Mutational analysis of a nanobody designed against a PPC domain-containing protein

The starting design was a 114-residue nanobody (VHH) modelled against a PPC domain-containing protein from the Parcubacteria group, lying mainly across the target's β-strands. All structures and outcomes described here were computed, and none was tested in the laboratory. Residues are numbered sequentially along each chain, not by an antibody scheme.

Target sequence: MQVIASHGNQFVFNLARGEELFETLLSWCKENNIAGATLTGLGAADELELAYYHLPTQTYERHQINEEVEILSLNGNLGTLKGEKMLHIHGVFGKRDLSTFGGHLFRLRVSGACEIHLTVLPAPLNRSFDEKTGLNLLCRM

Starting nanobody sequence: QVQLVETGGGLVQPGGSLRLSCTASGFTFSVFDMTWYRQAPGKQRELVAVINNRGTATNYTDSVRGRFTISRDNTKNMVYLQMNSLKPEDTAVYYCNVPWINSWGQGTQVTVSS

Here is the predicted structure of the unmutated complex.
Amino acid sequence: MQVIASHGNQFVFNLARGEELFETLLSWCKENNIAGATLTGLGAADELELAYYHLPTQTYERHQINEEVEILSLNGNLGTLKGEKMLHIHGVFGKRDLSTFGGHLFRLRVSGACEIHLTVLPAPLNRSFDEKTGLNLLCRM
Amino acid sequence: QVQLVETGGGLVQPGGSLRLSCTASGFTFSVFDMTWYRQAPGKQRELVAVINNRGTATNYTDSVRGRFTISRDNTKNMVYLQMNSLKPEDTAVYYCNVPWINSWGQGTQVTVSS
């Protein structure tokens, strides 16, 4: 991963072919002591793990996609749960026939490139477990 | 430091059983979902099983459903994978994982001889 530009709290990254989004970005955020951030992104991928959260069962229905796709939109944030940094990302993707699909993102391997814009926040985004939903929600400390 | 250590792999005959264990340390285990993945030689890692932080909800990939059971013990910081009716296709290195923080163990080899 390259830092293409940085200014104040703004960073632009380029992830190269074969890099995994979560591994690469979390590693950088830990190394640079990033407490909280928002992100957007676009590019191309050839391996994904997406999910739908089924609220009645409180489970993620996870799907592996092993084909070349356009990354049309990534939206997410970096938060903290019990002292551990975590990325929460949803994505929209395009197939060769230009149909679209999307969901909660667990894994993404870069095929062509992946361009990430990260905005660092002055304070951490804290999360805690919510029994009603079974999710680790953003919360006030 | 987050650490995950898998044990319980080995050589087994088709139709046999194994129980894998994952020992977790260095983080608050009870608030994170846990996942088993596997990787066969020359293949990409694939999802095997998931369990939520409370151990009340599980899901499996189709090829193992009905044969494998994921469980956890939050008092011991352990995740388990009970593997029954093993097939040669189940031969792989098995990893436990915390997807949300992208933490992986070193893996344990499972070999089902045909």

The nanobody's CDR1 lay against target Leu81, Lys82 and Glu84, its CDR2 reached Gln58, Thr59, Arg62 and Phe129, and its CDR3 met a patch including Tyr60, Met86 and Phe106. Framework Tyr37 hydrogen-bonded to target Glu49 and Arg62, and framework Gln44 to target Glu47. Each trial mutated the best design so far, termed the parent, and was compared with it. All mutations were in the nanobody.

Trial 1 combined Gly26→Ala in CDR1 with Asn102→Glu in CDR3. Gly26 had grazed target Glu84, and Asn102 had rested against target Phe22 and Glu23. Predicted affinity was lower, and the variant could not be placed reliably. A new carboxylate beside Glu23 may have been repelled, although the two mutations were not separated.

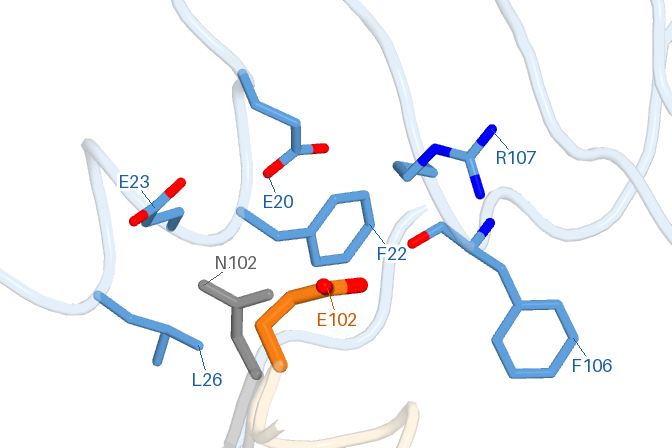
Asn102→Glu near target Phe22 and Glu23, with the old side chain gray, the new one orange and target residues blue. Each close-up shows one of several predicted models, with close polar atoms joined by dashes; the text goes by what most predictions agree on, which may be fewer bonds.

Trial 2 introduced Val50→Trp and Arg54→His in CDR2. Val50 had touched target Arg62, while Arg54 had contacted target Phe129 and hydrogen-bonded to Gln58. The pair was computed to be unfavorable, and the binding mode was uncertain. Histidine lacks arginine's reach and most of its charge, but either mutation could have been responsible.

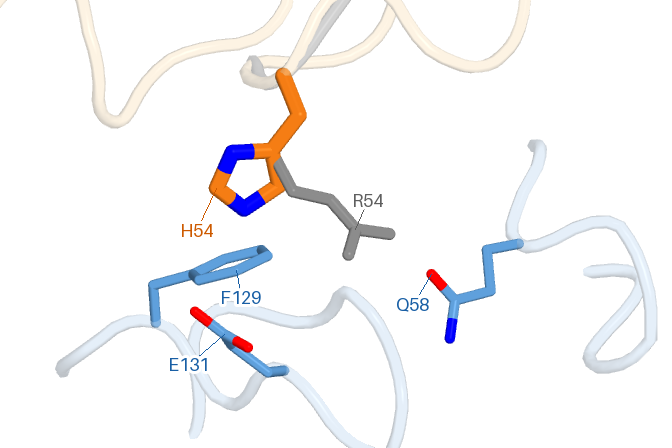
Arg54→His, overlaid on the parent's pose, with target Gln58, Phe129 and Glu131.

Trial 3 made Gly26→Ser and Thr35→Asn in CDR1, where Gly26 had skimmed target Glu84 and Thr35 had hydrogen-bonded to target Arg62. Predicted affinity was essentially unchanged, and the parent was retained. Ser26 remained peripheral and Asn35 kept the hydrogen bond, suggesting that either small polar residue could serve Arg62.

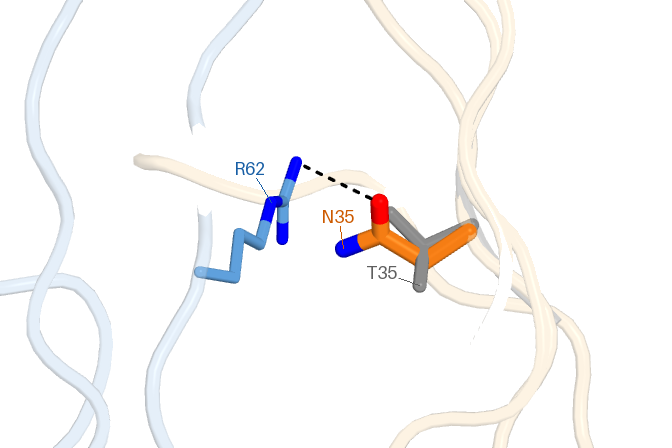
Thr35→Asn beside target Arg62.

In trial 4, Phe27→Trp and Phe32→Leu altered two CDR1 rings. Both had touched target Glu84, and Phe32 had also met Leu81. The variant was inferior by the score and had no dependable pose. Added bulk at position 27 or a smaller surface at 32 might have spoiled the loop's fit.

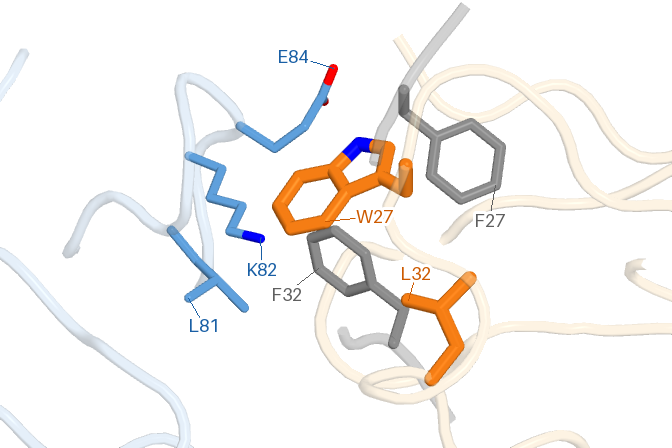
Phe27→Trp and Phe32→Leu with target Leu81, Lys82 and Glu84.

Trial 5 paired Val50→Ser with Asn52→Gly in CDR2. Val50 had leaned on target Arg62, and Asn52 had brushed target Gln58. Predicted affinity decreased, and the interface was poorly defined. Serine offers less nonpolar surface and glycine can loosen a loop, so either may have contributed.

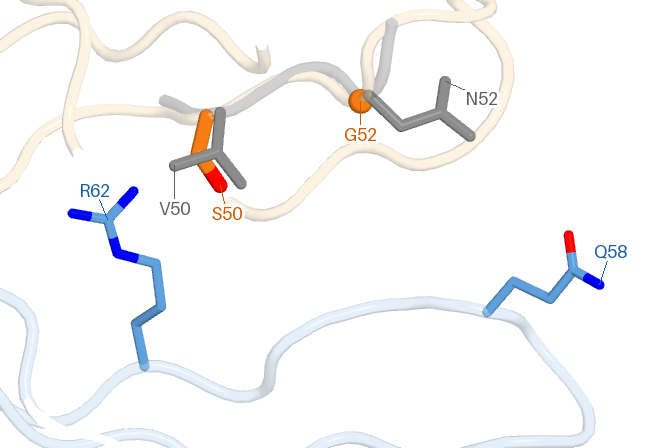
Val50→Ser and Asn52→Gly with target Gln58 and Arg62.

Trial 6 combined Asn59→Glu in CDR2 with Ile101→Arg in CDR3. Asn59 had made marginal contact with target Tyr60 and Glu61, and Ile101 had sat against target Glu84 and Met86. Predicted affinity was much lower, with no trustworthy placement. Possible causes were an acid close to Glu61 and a long, charged side chain where a compact hydrophobic one had fitted.

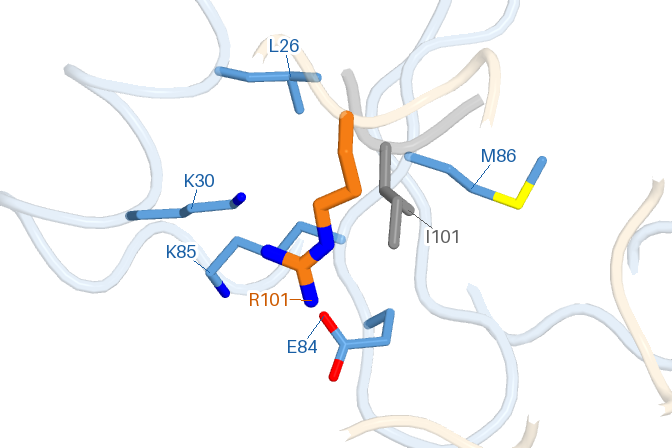
Ile101→Arg, overlaid on the parent's pose, near target Glu84, Lys85 and Met86.

Trial 7 introduced Asn53→Phe in CDR2 and Ile101→Trp in CDR3, replacing residues that had touched target Phe129 and target Glu84 and Met86, respectively. These mutations were computed to be strongly unfavorable, and the pose was unresolved. Together with trial 6, this hinted at limited room around position 101, although that position was never mutated alone.

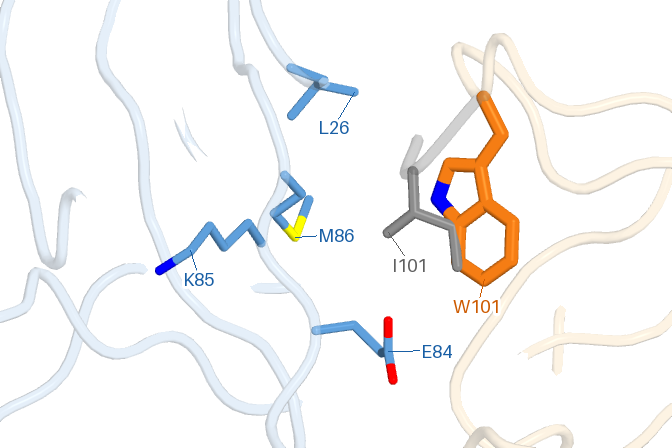
Ile101→Trp, overlaid on the parent's pose, near target Leu26, Glu84 and Met86.

Trial 8 made Thr28→Ile and Phe32→Tyr in CDR1. Thr28 had contacted target Lys82, and Phe32 target Leu81 and Glu84. Predicted affinity decreased sharply, and no reliable complex emerged. The tyrosine hydroxyl may have been hard to accommodate near Leu81, or isoleucine may have suited the charged Lys82 poorly.

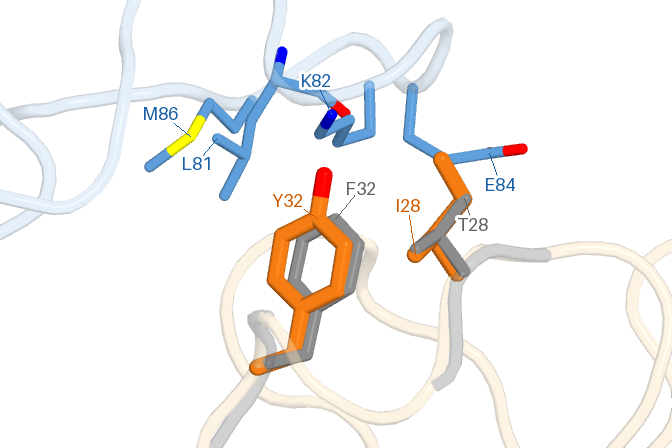
Phe32→Tyr and Thr28→Ile, overlaid on the parent's pose, with target Leu81, Lys82, Glu84 and Met86.

Trial 9 tested Trp100→Glu alone. This CDR3 tryptophan had spanned target Tyr60, Met86, His88, His104 and Phe106. Predicted affinity was higher, and the variant became the parent. Glu100 retained contact with Met86 and hydrogen-bonded to target Asn136. Elsewhere, nanobody Val2, Val31 and Pro99 reached target Glu84, Phe129 and Arg62, respectively, while some CDR1 and CDR3 contacts with Lys82, Glu84 and Met86 lapsed. Removing the large ring probably let the nanobody settle differently; its extensive contacts had not meant an optimal fit.

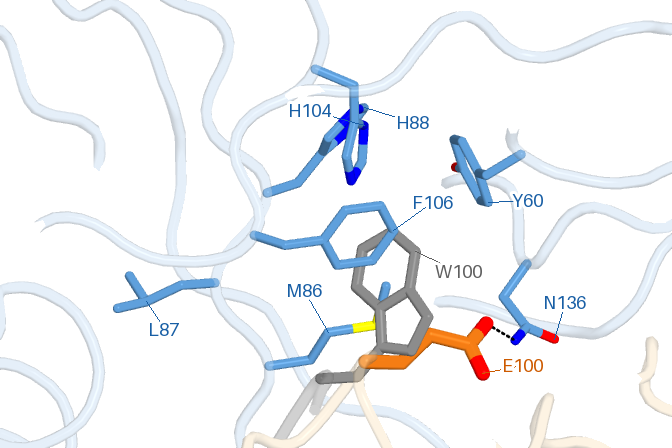
Trp100→Glu among target Tyr60, Met86, His88, His104, Phe106 and Asn136.

Trial 10 combined Phe32→Trp in CDR1 with Val50→Trp in CDR2. In the new parent, Phe32 had touched target Leu81 and Val50 target Arg62. The variant was superior by the score, and both mutations were carried forward. Trp32 covered target Leu81, Glu84 and Met86, and Trp50 lay against target Thr59 and Tyr60. The larger rings plausibly filled space along the strands, offsetting the loss of the bond from Glu100 to Asn136. Val50→Trp had also appeared in trial 2, so that earlier result may have reflected Arg54→His or the presence of Trp100.

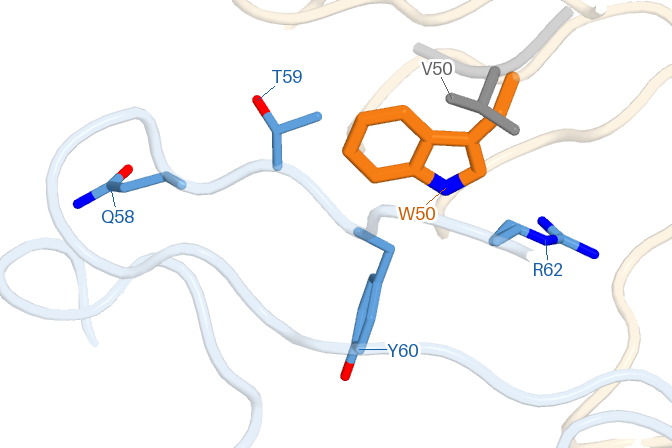
Val50→Trp with target Gln58, Thr59, Tyr60 and Arg62.

Trial 11 introduced Asp33→Leu in CDR1 and Asn53→Ala in CDR2. Asp33 had scarcely reached target Tyr60, and Asn53 had contacted target Phe129. Predicted affinity increased, and this variant became the parent. Leu33 nestled against target Tyr60 and Phe106, Ala53 kept the Phe129 contact, and the backbone of nanobody Val31 hydrogen-bonded to target Asn136. Nonpolar side chains probably suited these aromatic surfaces better, though their separate contributions were unknown.

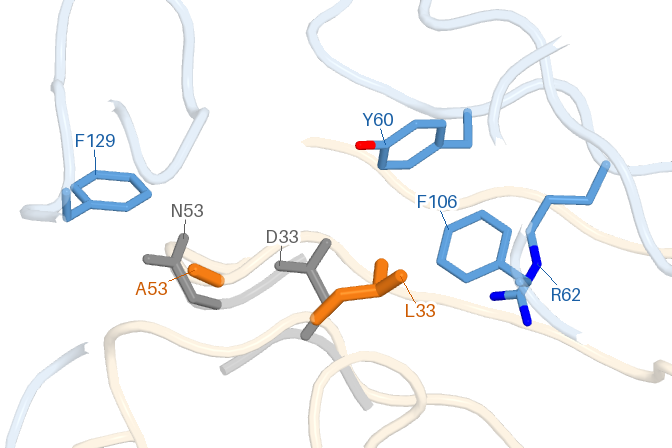
Asp33→Leu and Asn53→Ala with target Tyr60, Phe106 and Phe129.

Trial 12 made the single CDR3 mutation Asn102→Gly, removing a side chain that had rested on target Glu23. It was computed to be unfavorable. Gly102 only grazed the helix bearing target Glu23 and Leu26, and Leu33 lost contact with Phe106. Nanobody Trp104 gained a hydrogen bond to Glu23, but this apparently did not compensate. Asn102 may have helped hold CDR3 against the helix.

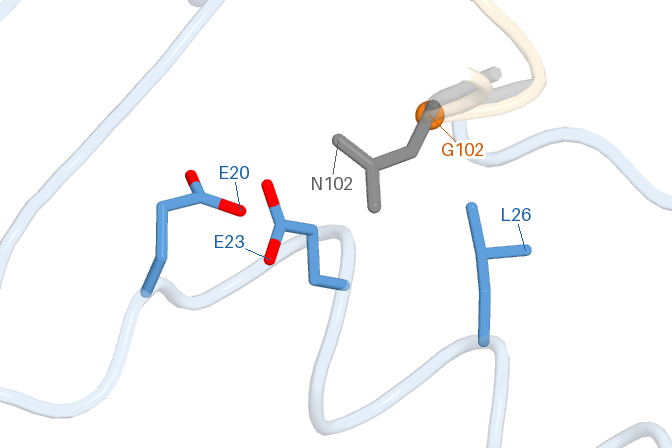
Asn102→Gly near target Glu20, Glu23 and Leu26.

Trial 13 paired Arg54→Gly in CDR2 with Pro99→Trp in CDR3. Arg54 had touched target Phe129 and formed a salt bridge with Glu131, and Pro99 had abutted target Phe106. The variant was far inferior by the score and could not be docked with confidence. Glycine cannot form the salt bridge, and tryptophan may have crowded the Phe106 patch; either could explain the result.

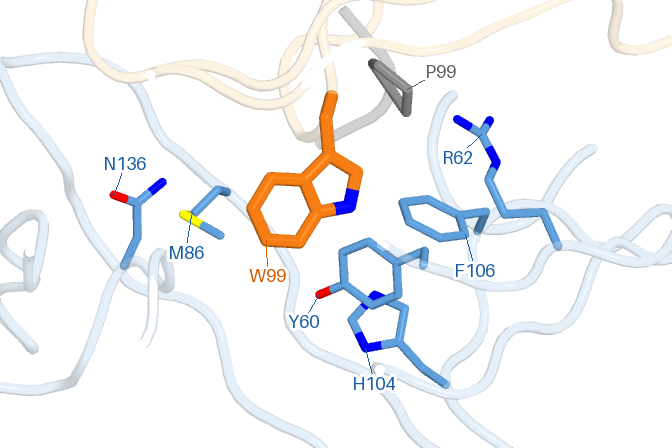
Pro99→Trp, overlaid on the parent's pose, near target Tyr60, His104 and Phe106.

Trial 14 combined Thr28→Asp in CDR1 with Thr56→His in CDR2. Thr28 had touched target Lys82, whereas Thr56 had no persistent partner. Predicted affinity was similar, and the parent was kept. Asp28 formed a salt bridge with Lys82, and His56 hydrogen-bonded to target Gln58. Such bonds may gain little where water competes for the same groups.

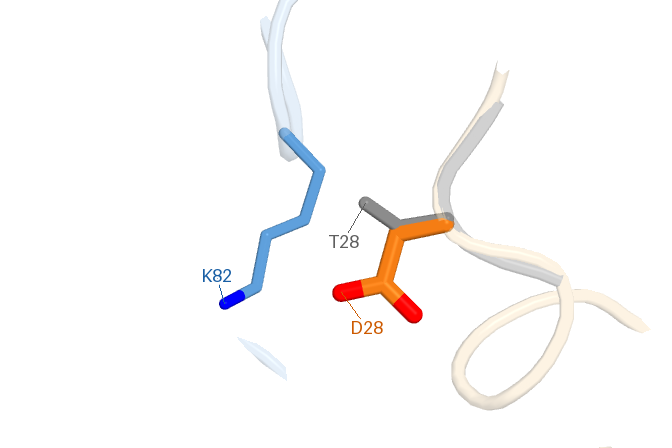
Thr28→Asp beside target Lys82.

Trial 15 introduced Phe27→Ala in CDR1 and Ala53→Pro in CDR2, where the old residues had contacted target Glu84 and Phe129, respectively. The pair was computed to be neutral and was not adopted. Pro53 still met Phe129. Ala27 had no steady contact, but the backbone of nanobody Gln1 and Val2 hydrogen-bonded to Glu84, perhaps making up for the missing ring.

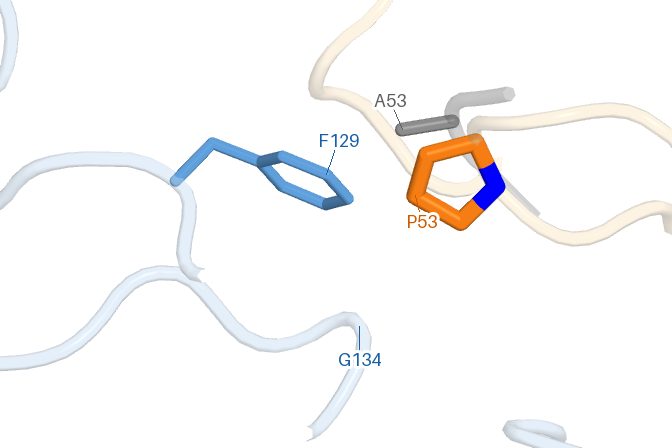
Ala53→Pro with target Phe129 and Gly134.

Trial 16 tested the CDR2 reversion Trp50→Val. In this parent, Trp50 had lain against target Arg62 and hydrogen-bonded to the backbone of Tyr60. Predicted affinity was much lower. Val50 still touched Arg62 but lost the hydrogen bond, and nanobody Leu47 lost contact with target Glu49. This isolated Trp50 as important in this background, probably through both its broad ring and its indole NH.

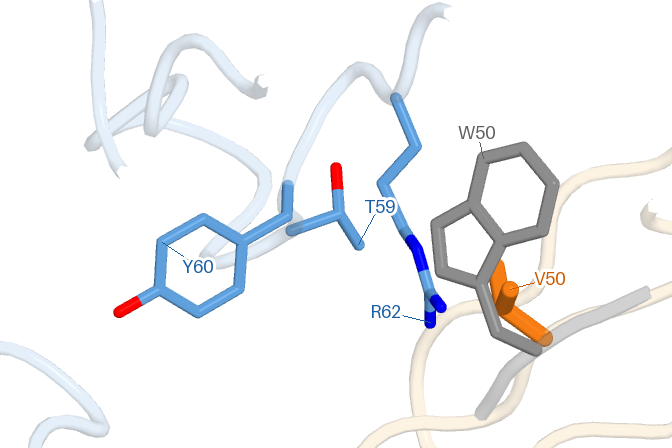
Trp50→Val with target Thr59, Tyr60 and Arg62.

The best design was therefore that of trial 11, carrying Phe32→Trp, Asp33→Leu, Val50→Trp, Asn53→Ala and Trp100→Glu. It was far superior to the starting design by the score, and its interface was predicted with confidence.

Final nanobody sequence: QVQLVETGGGLVQPGGSLRLSCTASGFTFSVWLMTWYRQAPGKQRELVAWINARGTATNYTDSVRGRFTISRDNTKNMVYLQMNSLKPEDTAVYYCNVPEINSWGQGTQVTVSS

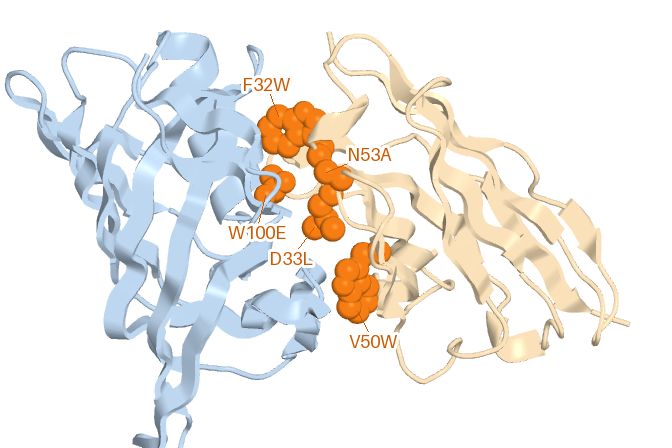
The final complex, with the target pale blue, the nanobody pale orange and side chains that differ from the start as orange spheres.

For this target, the predictions favored tryptophan at nanobody position 50, beside target Tyr60 and Arg62, and glutamate over tryptophan at 100, beside Met86; both preferences were shown by single mutations. Paired mutations supported tryptophan at 32 against target Leu81, Glu84 and Met86, leucine at 33 against Tyr60 and Phe106, and a small nonpolar residue at 53 against Phe129. The favored design also kept nanobody Arg54 paired with target Glu131, Asn102 against Glu23, a small polar residue at 35 bonded to Arg62, and the framework hydrogen bonds of Tyr37 and Gln44. Extra polar bonds from positions 28 and 56 brought no predicted gain. The predictions argued against valine at 50 and glycine at 102 and, less certainly because these were tested only in pairs, against replacing Arg54, enlarging Pro99 or Ile101, placing leucine or tyrosine at 32, or adding an acid beside target Glu23 or Glu61.